Antibody variants against a metal-sensitive transcriptional regulator

An arginine on a helix, touched by both antibody chains, marked the binding site on this target, a metal-sensitive transcriptional regulator from the Patescibacteria group. Every structure and judgment of binding here was computed, and none was checked by experiment.

Target sequence: MKKTHKYQLLINRLNRAEGQVRALRESLEKDSIKDCKEFITQIKAARSALKHTSEQYVLMHIKKCQSLPAKKRDEQISEAIKVLASD

Starting antibody Fv, numbered sequentially along each chain: VH: EVQLVQSGAEVKKPGSSVKVSCKASGGTLNYYEVSWVRQAPGQGLEWMGGIFPADGDTNYAQKFQGRVTITADESTSTAYMELSSLRSEDTAVYYCARENSGDPESDFVFASWGQGTLVTVSS VL: NFMLTQPHSVSESPGKTVTISCTRSSGDIFYQPVYWYQQRPGSAPTTVIYRNDKRPSGVPDRFSGSIDSSSNSASLTISGLKTEDEADYYCQSNDFSLDIYVFGGGTKLTVL

In silico complex, binder last:
Amino acid sequence: MKKTHKYQLLINRLNRAEGQVRALRESLEKDSIKDCKEFITQIKAARSALKHTSEQYVLMHIKKCQSLPAKKRDEQISEAIKVLASD
Amino acid sequence: EVQLVQSGAEVKKPGSSVKVSCKASGGTLNYYEVSWVRQAPGQGLEWMGGIFPADGDTNYAQKFQGRVTITADESTSTAYMELSSLRSEDTAVYYCARENSGDPESDFVFASWGQGTLVTVSS
Amino acid sequence: NFMLTQPHSVSESPGKTVTISCTRSSGDIFYQPVYWYQQRPGSAPTTVIYRNDKRPSGVPDRFSGSIDSSSNSASLTISGLKTEDEADYYCQSNDFSLDIYVFGGGTKLTVL
Repeated sequence: MKKTHKYQLLINRLNRAEGQVRALRESLEKDSIKDCKEFITQIKAARSALKHTSEQYVLMHIKKCQSLPAKKRDEQISEAIKVLASD
Repeated sequence: EVQLVQSGAEVKKPGSSVKVSCKASGGTLNYYEVSWVRQAPGQGLEWMGGIFPADGDTNYAQKFQGRVTITADESTSTAYMELSSLRSEDTAVYYCARENSGDPESDFVFASWGQGTLVTVSS
Repeated sequence: NFMLTQPHSVSESPGKTVTISCTRSSGDIFYQPVYWYQQRPGSAPTTVIYRNDKRPSGVPDRFSGSIDSSSNSASLTISGLKTEDEADYYCQSNDFSLDIYVFGGGTKLTVL
């Protein structure tokens, strides 16, 4: 039985996003773009997949912080949210 | 490698609900998308919806929106599909399937399939 | 949303080649991966092609897949047909922006 990585959720999310980006690159390499709006829509889908991965990482970080003293926990959670929102 | 075992066949009356389970063994559902796909007798495959058990995100095919509810229990590595307001045309074999996004060499969308659960809706 | 249209049935003699088409109704087929599944009676489907043209381990190289952007379609080609290839075949694709999956209507392959 193959072992599950402790970050398996994030690895899986990144693999899915990589597949979306690969399809976009291949469409440019083959000069097969017929609809500018659709290409941009697919770019946005890939970006959304990566954003979702960042959100999942922050949630895992928040869980890790639960063992910290309250003041330090609040500081670390606030910083993580600030970094996520600074997009 | 992961094996999906579904609950047994059911006979239901029109207007009732059915809840089908899908339990993983030899692996887990928790980090992967799990989908439900049905097949009416003599008909094709029809995707109903799916769930990411780790964060509870669900998505449903438009046809089933409002009648299907997909849930999961991470502690038992089990997914559930509940279909309400049953009609005779809901008679079908219901499959669960798990993706394999953790394997870049074989990143299948429907990699592992359950054995199927026959749901018969008859008056 | 979109549909995937397949011929209802195809037939061909052992040793010959058959091609099963799969046409996407909206959105460019090239932007989304296409998968092909084989289903024998009483069994769950199994993957024979993934990501347009790739074969899983254990699938014979007489199975091949392709994409044609100009007709907005995918094709499954089976050469050197064997009686064991008699099955139903489904194409499947996605829309990542909507998080949906769609199967084609299915094609019954008869090997005469």

That arginine was target Arg16. Each design was built on and compared with the incumbent, the best so far, and its mutations were kept only if it ranked higher.

Heavy-chain D55K, in CDR-H2, ranked far lower than the start. The aspartate had formed a salt bridge with target Arg13 and hydrogen bonds with His52 and Gln56. The mutant could not be placed reliably, but a lysine facing Arg13 would presumably turn attraction into repulsion.

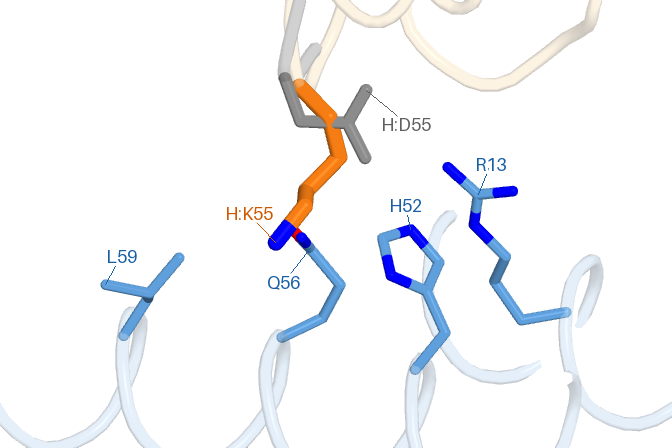
Heavy-chain D55K is overlaid on the earlier pose, with the old side chain gray, the new one orange, and target Arg13, His52 and Gln56 blue. Throughout, dashed lines are the polar contacts of just the one model drawn; some don't hold up in repeat predictions, and the text doesn't count them.

Heavy-chain T28Y, in CDR-H1, was predicted to impair binding. The threonine had only grazed target Thr4, and the mutant gave no dependable model, so the contacts left the loss unexplained.

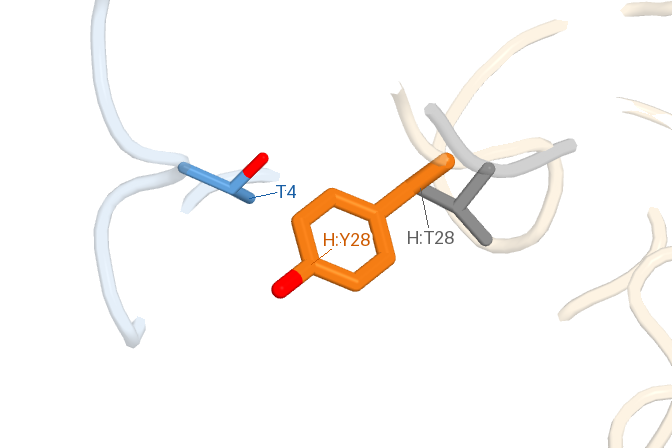
Heavy-chain T28Y is shown beside target Thr4.

With light-chain Y31L, in CDR-L1, predicted affinity increased, and this design became the incumbent. Leucine kept the tyrosine's packing against target Glu38, Phe39 and Gln42 while trading Ser27 for Ile33. Nearby, light-chain Asp28 left target Glu38 and hydrogen-bonded to the backbone of Lys34 and Asp35. The smaller, nonpolar side chain may have fitted this partly hydrophobic patch better.

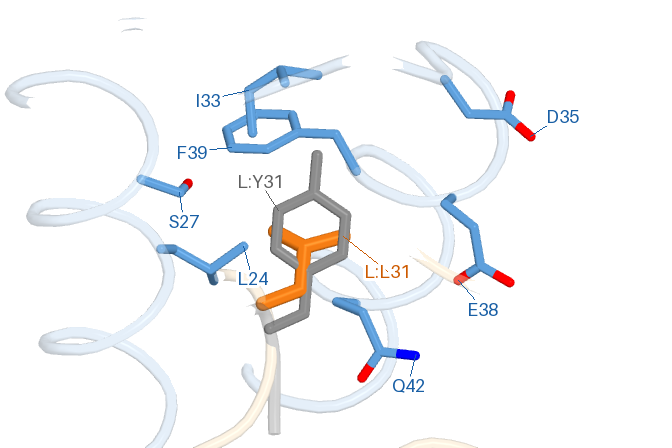
Light-chain Y31L is shown among target Ile33, Glu38, Phe39 and Gln42.

Light-chain D28E and L31I, together with S97Q in CDR-L3, ranked lower. Glutamate preserved the backbone hydrogen bonds, but isoleucine lost target Phe39. Glutamine rested on target Thr41 instead of bonding to Gln42, which also lost its bond to light-chain Asp95. No single mutation could be blamed.

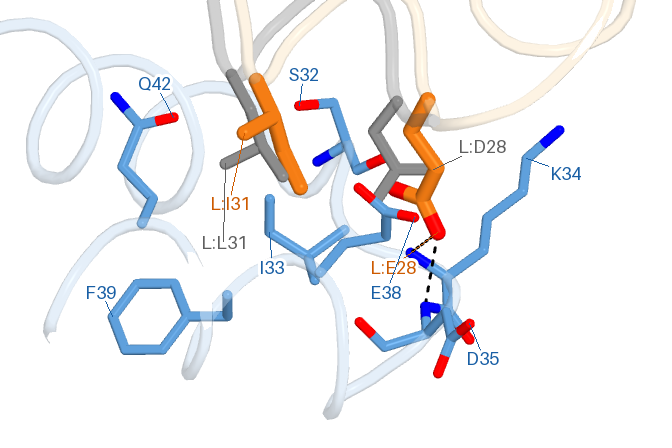
Light-chain L31I and D28E appear with target Ile33, Lys34, Glu38 and Phe39.

Predicted affinity decreased with light-chain F30R, in CDR-L1. Phenylalanine had lain against target Lys30 and Ser32, whereas arginine paired with Asp31 and bonded to the Ser32 backbone. Meanwhile light-chain Asp28 lost its hold on the target backbone, a cost that may have outweighed the new salt bridge.

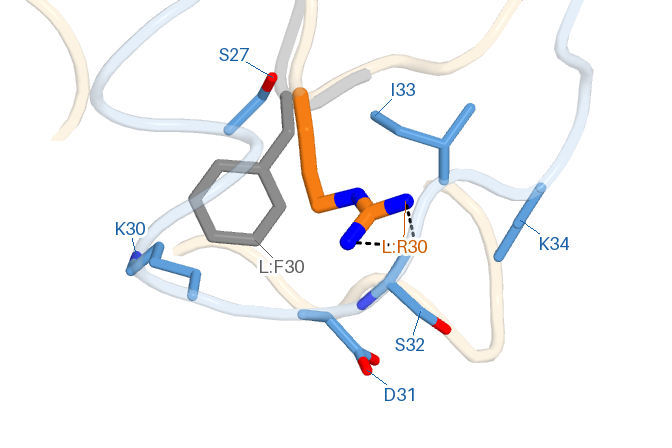
Light-chain F30R is shown near target Lys30, Asp31 and Ser32.

Heavy-chain S101T, in CDR-H3, ranked lower. Serine had nestled against target Asn12 and Arg16, its backbone bonding to Asn15, but threonine only brushed Asn12. There was probably little room for the added methyl group.

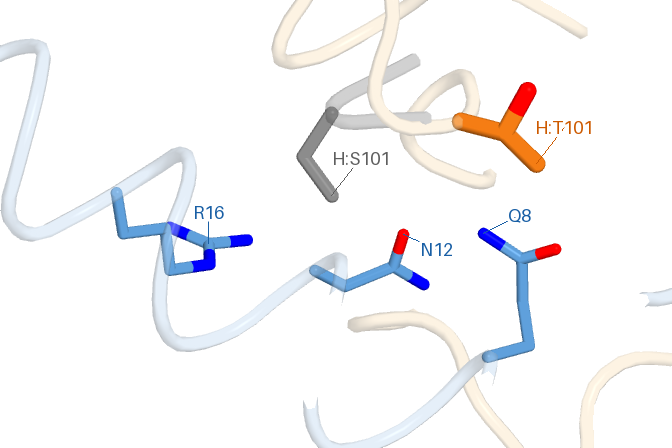
Heavy-chain S101T appears with target Gln8, Asn12 and Arg16.

Heavy-chain Y31R, in CDR-H1, was predicted to impair binding severely. Tyrosine had covered target Thr4, Gln8 and Leu9, with a backbone hydrogen bond to Asn12. No trustworthy arrangement emerged for the mutant, but a flexible cation was plausibly a poor substitute for a broad ring.

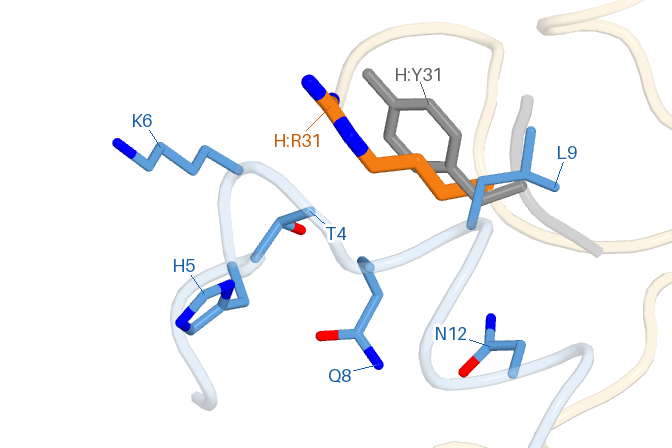
Heavy-chain Y31R is shown with target Thr4, Gln8, Leu9 and Asn12.

A design combining heavy-chain F52L, in CDR-H2, with light-chain D28T and S97E ranked lower. Leucine touched target Leu9 in place of the ring's contacts with Arg13 and Arg16. Threonine bonded to target Glu38 instead of the Lys34 and Asp35 backbone, and glutamate exchanged a bond to Gln42 for contact with Thr41. Any of these changes could have contributed.

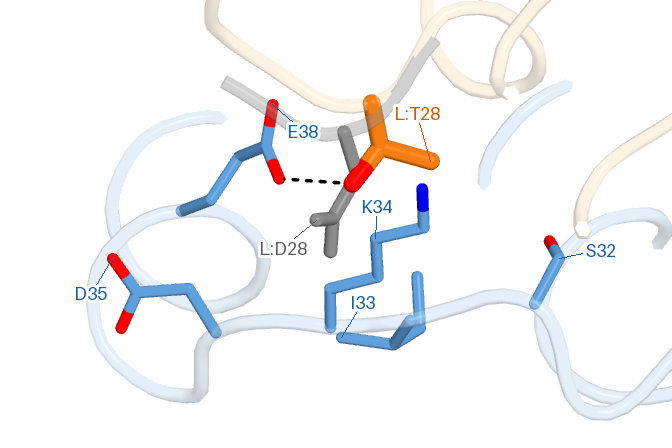
Light-chain D28T appears beside target Lys34, Asp35 and Glu38.

With heavy-chain F52Y and S101V plus light-chain Y101V, in CDR-L3, predicted affinity decreased sharply. The new tyrosine kept the ring's packing and added a hydrogen bond to target Arg16. However, heavy-chain Val101 retained only target Asn12, and light-chain Val101 lost its predecessor's bond to Arg16. The valines seemed the likelier cause, though neither was tested alone.

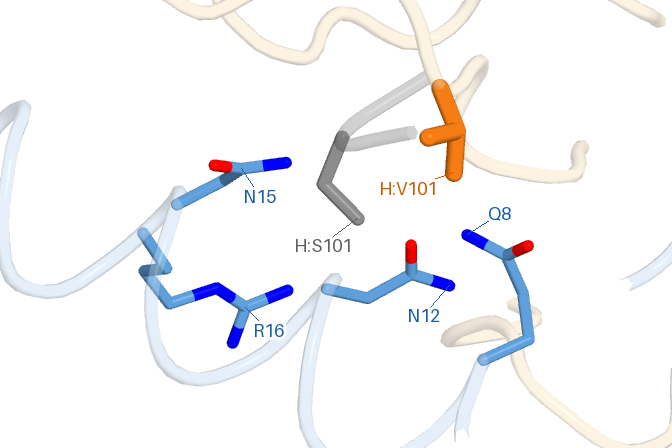
Heavy-chain S101V is shown with target Asn12, Asn15 and Arg16.

Heavy-chain Y32Q, in CDR-H1, with light-chain L31H and Y101D ranked far lower. The original residues had contacted target Asn12, the Phe39 patch and Arg16, respectively. Replacing rings and a leucine with polar groups may have cost packing, but the modelled complex was too uncertain to tell.

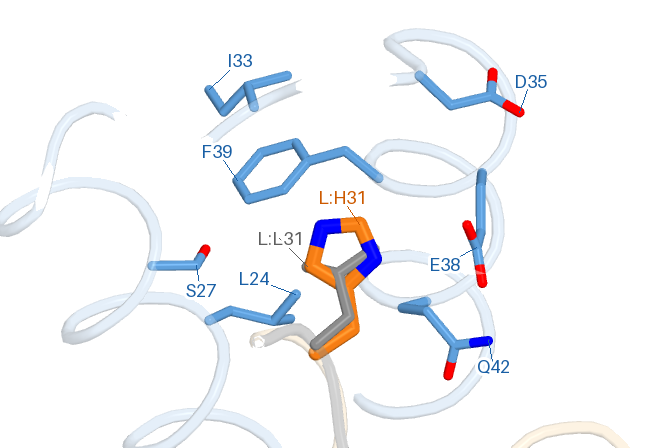
Light-chain L31H appears among target Ile33, Glu38, Phe39 and Gln42.

Light-chain D28R was predicted to impair binding greatly. Aspartate had leaned on target Lys34 and bonded to the backbone there and at Asp35. The mutant's position was unresolved, but an arginine side chain cannot accept hydrogen bonds as a carboxylate does, and Lys34 might have repelled it.

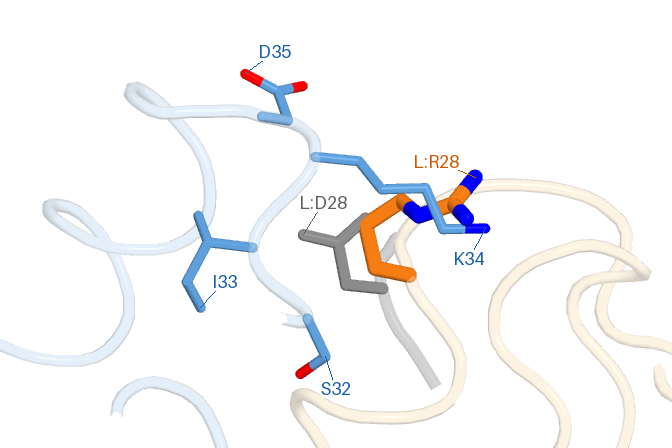
Light-chain D28R is overlaid on the earlier pose beside target Lys34 and Asp35.

Heavy-chain D107A, in CDR-H3, ranked higher and became the incumbent. Aspartate had formed a salt bridge with target Arg22, whereas alanine sat against Arg16. Heavy-chain Glu105 took over the bridge, while its neighbours Pro104 and Gly102 gained contacts with target Glu18 and Asn15. These gains along the loop apparently outweighed losses that included the bond from light-chain Tyr101 to target Arg16.

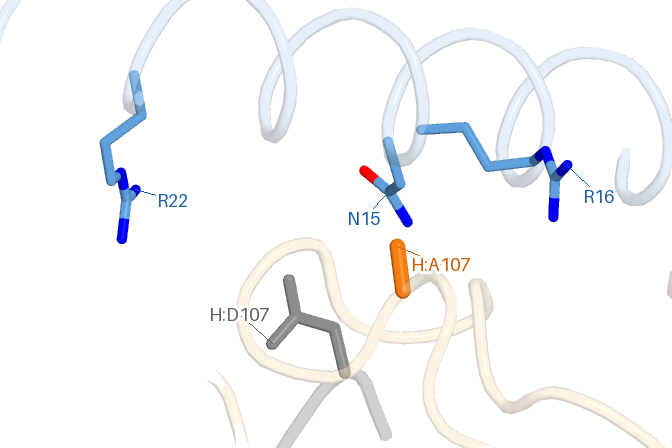
Heavy-chain D107A is shown with target Asn15, Arg16 and Arg22.

At the same position, heavy-chain A107Q decreased predicted affinity. Glutamine bonded to the backbone of target Asn15 but gave up the packing against Arg16, as did heavy-chain Phe108, and heavy-chain Pro104 left target Glu18. Close packing seemed to matter more here than added hydrogen bonds.

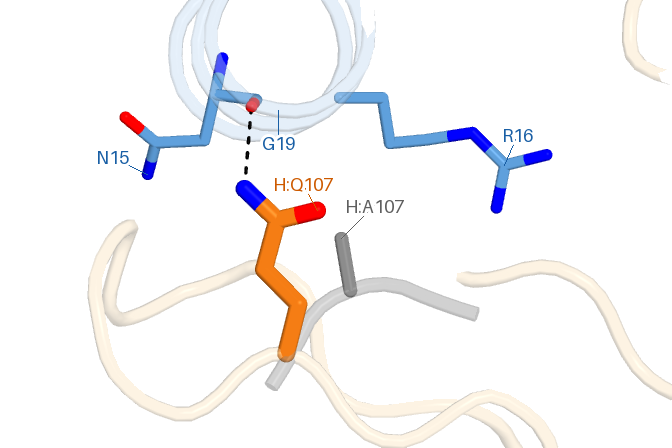
Heavy-chain A107Q appears with target Asn15, Arg16 and Gly19.

Heavy-chain S101D and F108L with light-chain S97N ranked far lower. Both heavy-chain residues had pressed against target Arg16, and Phe108 also against Gln20, while the light-chain serine had scarcely reached the target. Disturbed packing around Arg16 was a reasonable guess, although no reliable structure supported it.

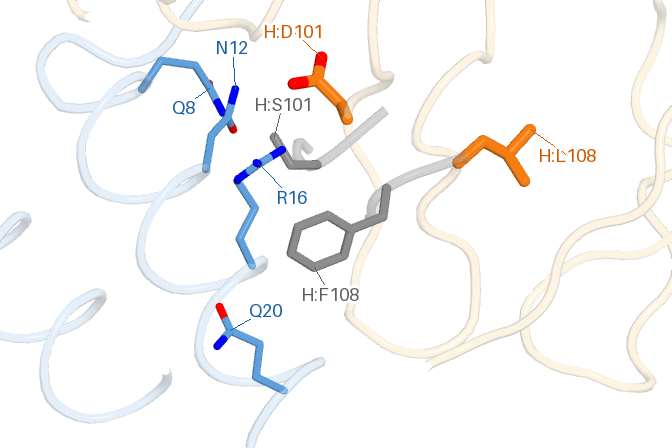
Heavy-chain S101D and F108L are overlaid on the earlier pose near target Asn12, Arg16 and Gln20.

Heavy-chain E33Q (CDR-H1) and E99D (CDR-H3) with light-chain F30Y were predicted to improve binding, and all were carried forward. Both glutamates had formed salt bridges with target Arg16. Now aspartate kept its bridge, glutamine packed against the arginine, and light-chain Tyr101 regained its bond to it. Light-chain Tyr30 held target Lys30 and Ser32 but released Glu26 and Ser27. Arg16 apparently did not need both acids, although the gain could not be assigned to any one mutation.

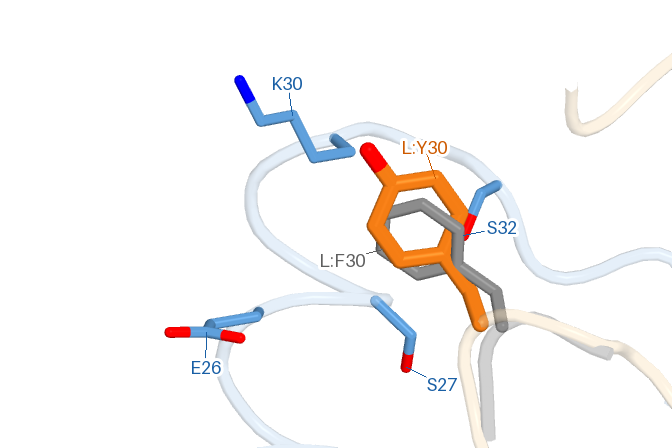
Light-chain F30Y is shown beside target Glu26, Ser27, Lys30 and Ser32.

Heavy-chain A107Y with light-chain Y30H and Q32T ranked lower. Tyrosine kept contact with target Arg16 and added Gly19, while histidine kept Ser32 but traded Lys30 for a backbone bond to Ser27. Threonine lost the glutamine's hydrogen bond to target Gln42. Heavy-chain Gln33 also left target Arg16, and light-chain Leu31 left target Leu24, so scattered losses may have added up.

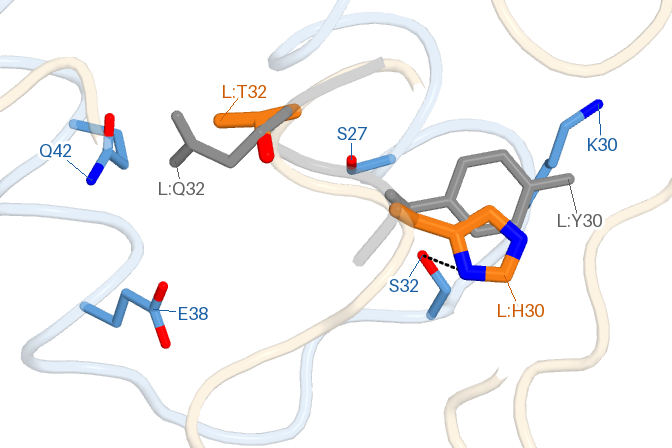
Light-chain Y30H and Q32T appear with target Ser27, Lys30, Ser32 and Gln42.

The best design overall carried heavy-chain E33Q, E99D and D107A with light-chain F30Y and Y31L. It ranked far higher than the start, and its interface was predicted with moderate confidence.

Final sequence: VH: EVQLVQSGAEVKKPGSSVKVSCKASGGTLNYYQVSWVRQAPGQGLEWMGGIFPADGDTNYAQKFQGRVTITADESTSTAYMELSSLRSEDTAVYYCARDNSGDPESAFVFASWGQGTLVTVSS VL: NFMLTQPHSVSESPGKTVTISCTRSSGDIYLQPVYWYQQRPGSAPTTVIYRNDKRPSGVPDRFSGSIDSSSNSASLTISGLKTEDEADYYCQSNDFSLDIYVFGGGTKLTVL

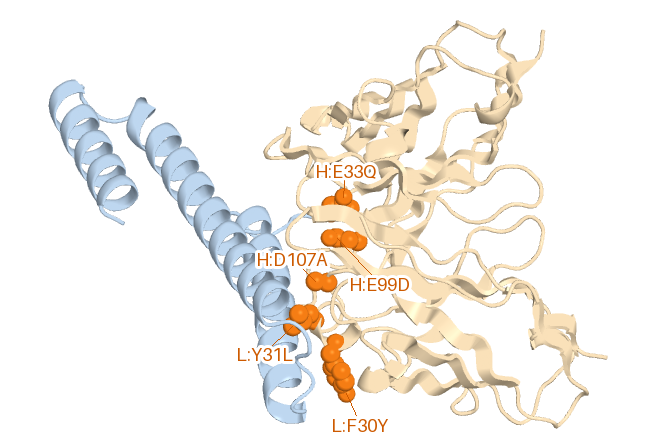
The final complex shows the target in pale blue, the binder in pale orange, and side chains that differ from the start as orange spheres.

Taken together, the predictions favored a binder that surrounded target Arg16 with packing as well as charge. Heavy-chain Gln33, the rings of Phe52 and Phe108, and the small Ser101 and Ala107 enclosed it, while Asp99 of each chain and light-chain Tyr101 supplied polar partners. The heavy chain also did best with an acid at position 55 facing target Arg13 and an aromatic at 31 over target Leu9. On the light chain, the predictions favored aspartate at 28 for the target loop's backbone, phenylalanine or tyrosine at 30, and leucine at 31 against target Phe39. They disfavored positive charges at heavy-chain 31 and 55 or light-chain 28 and 30, side chains larger than serine at heavy-chain 101, and polar contacts gained at the expense of packing around target Arg16.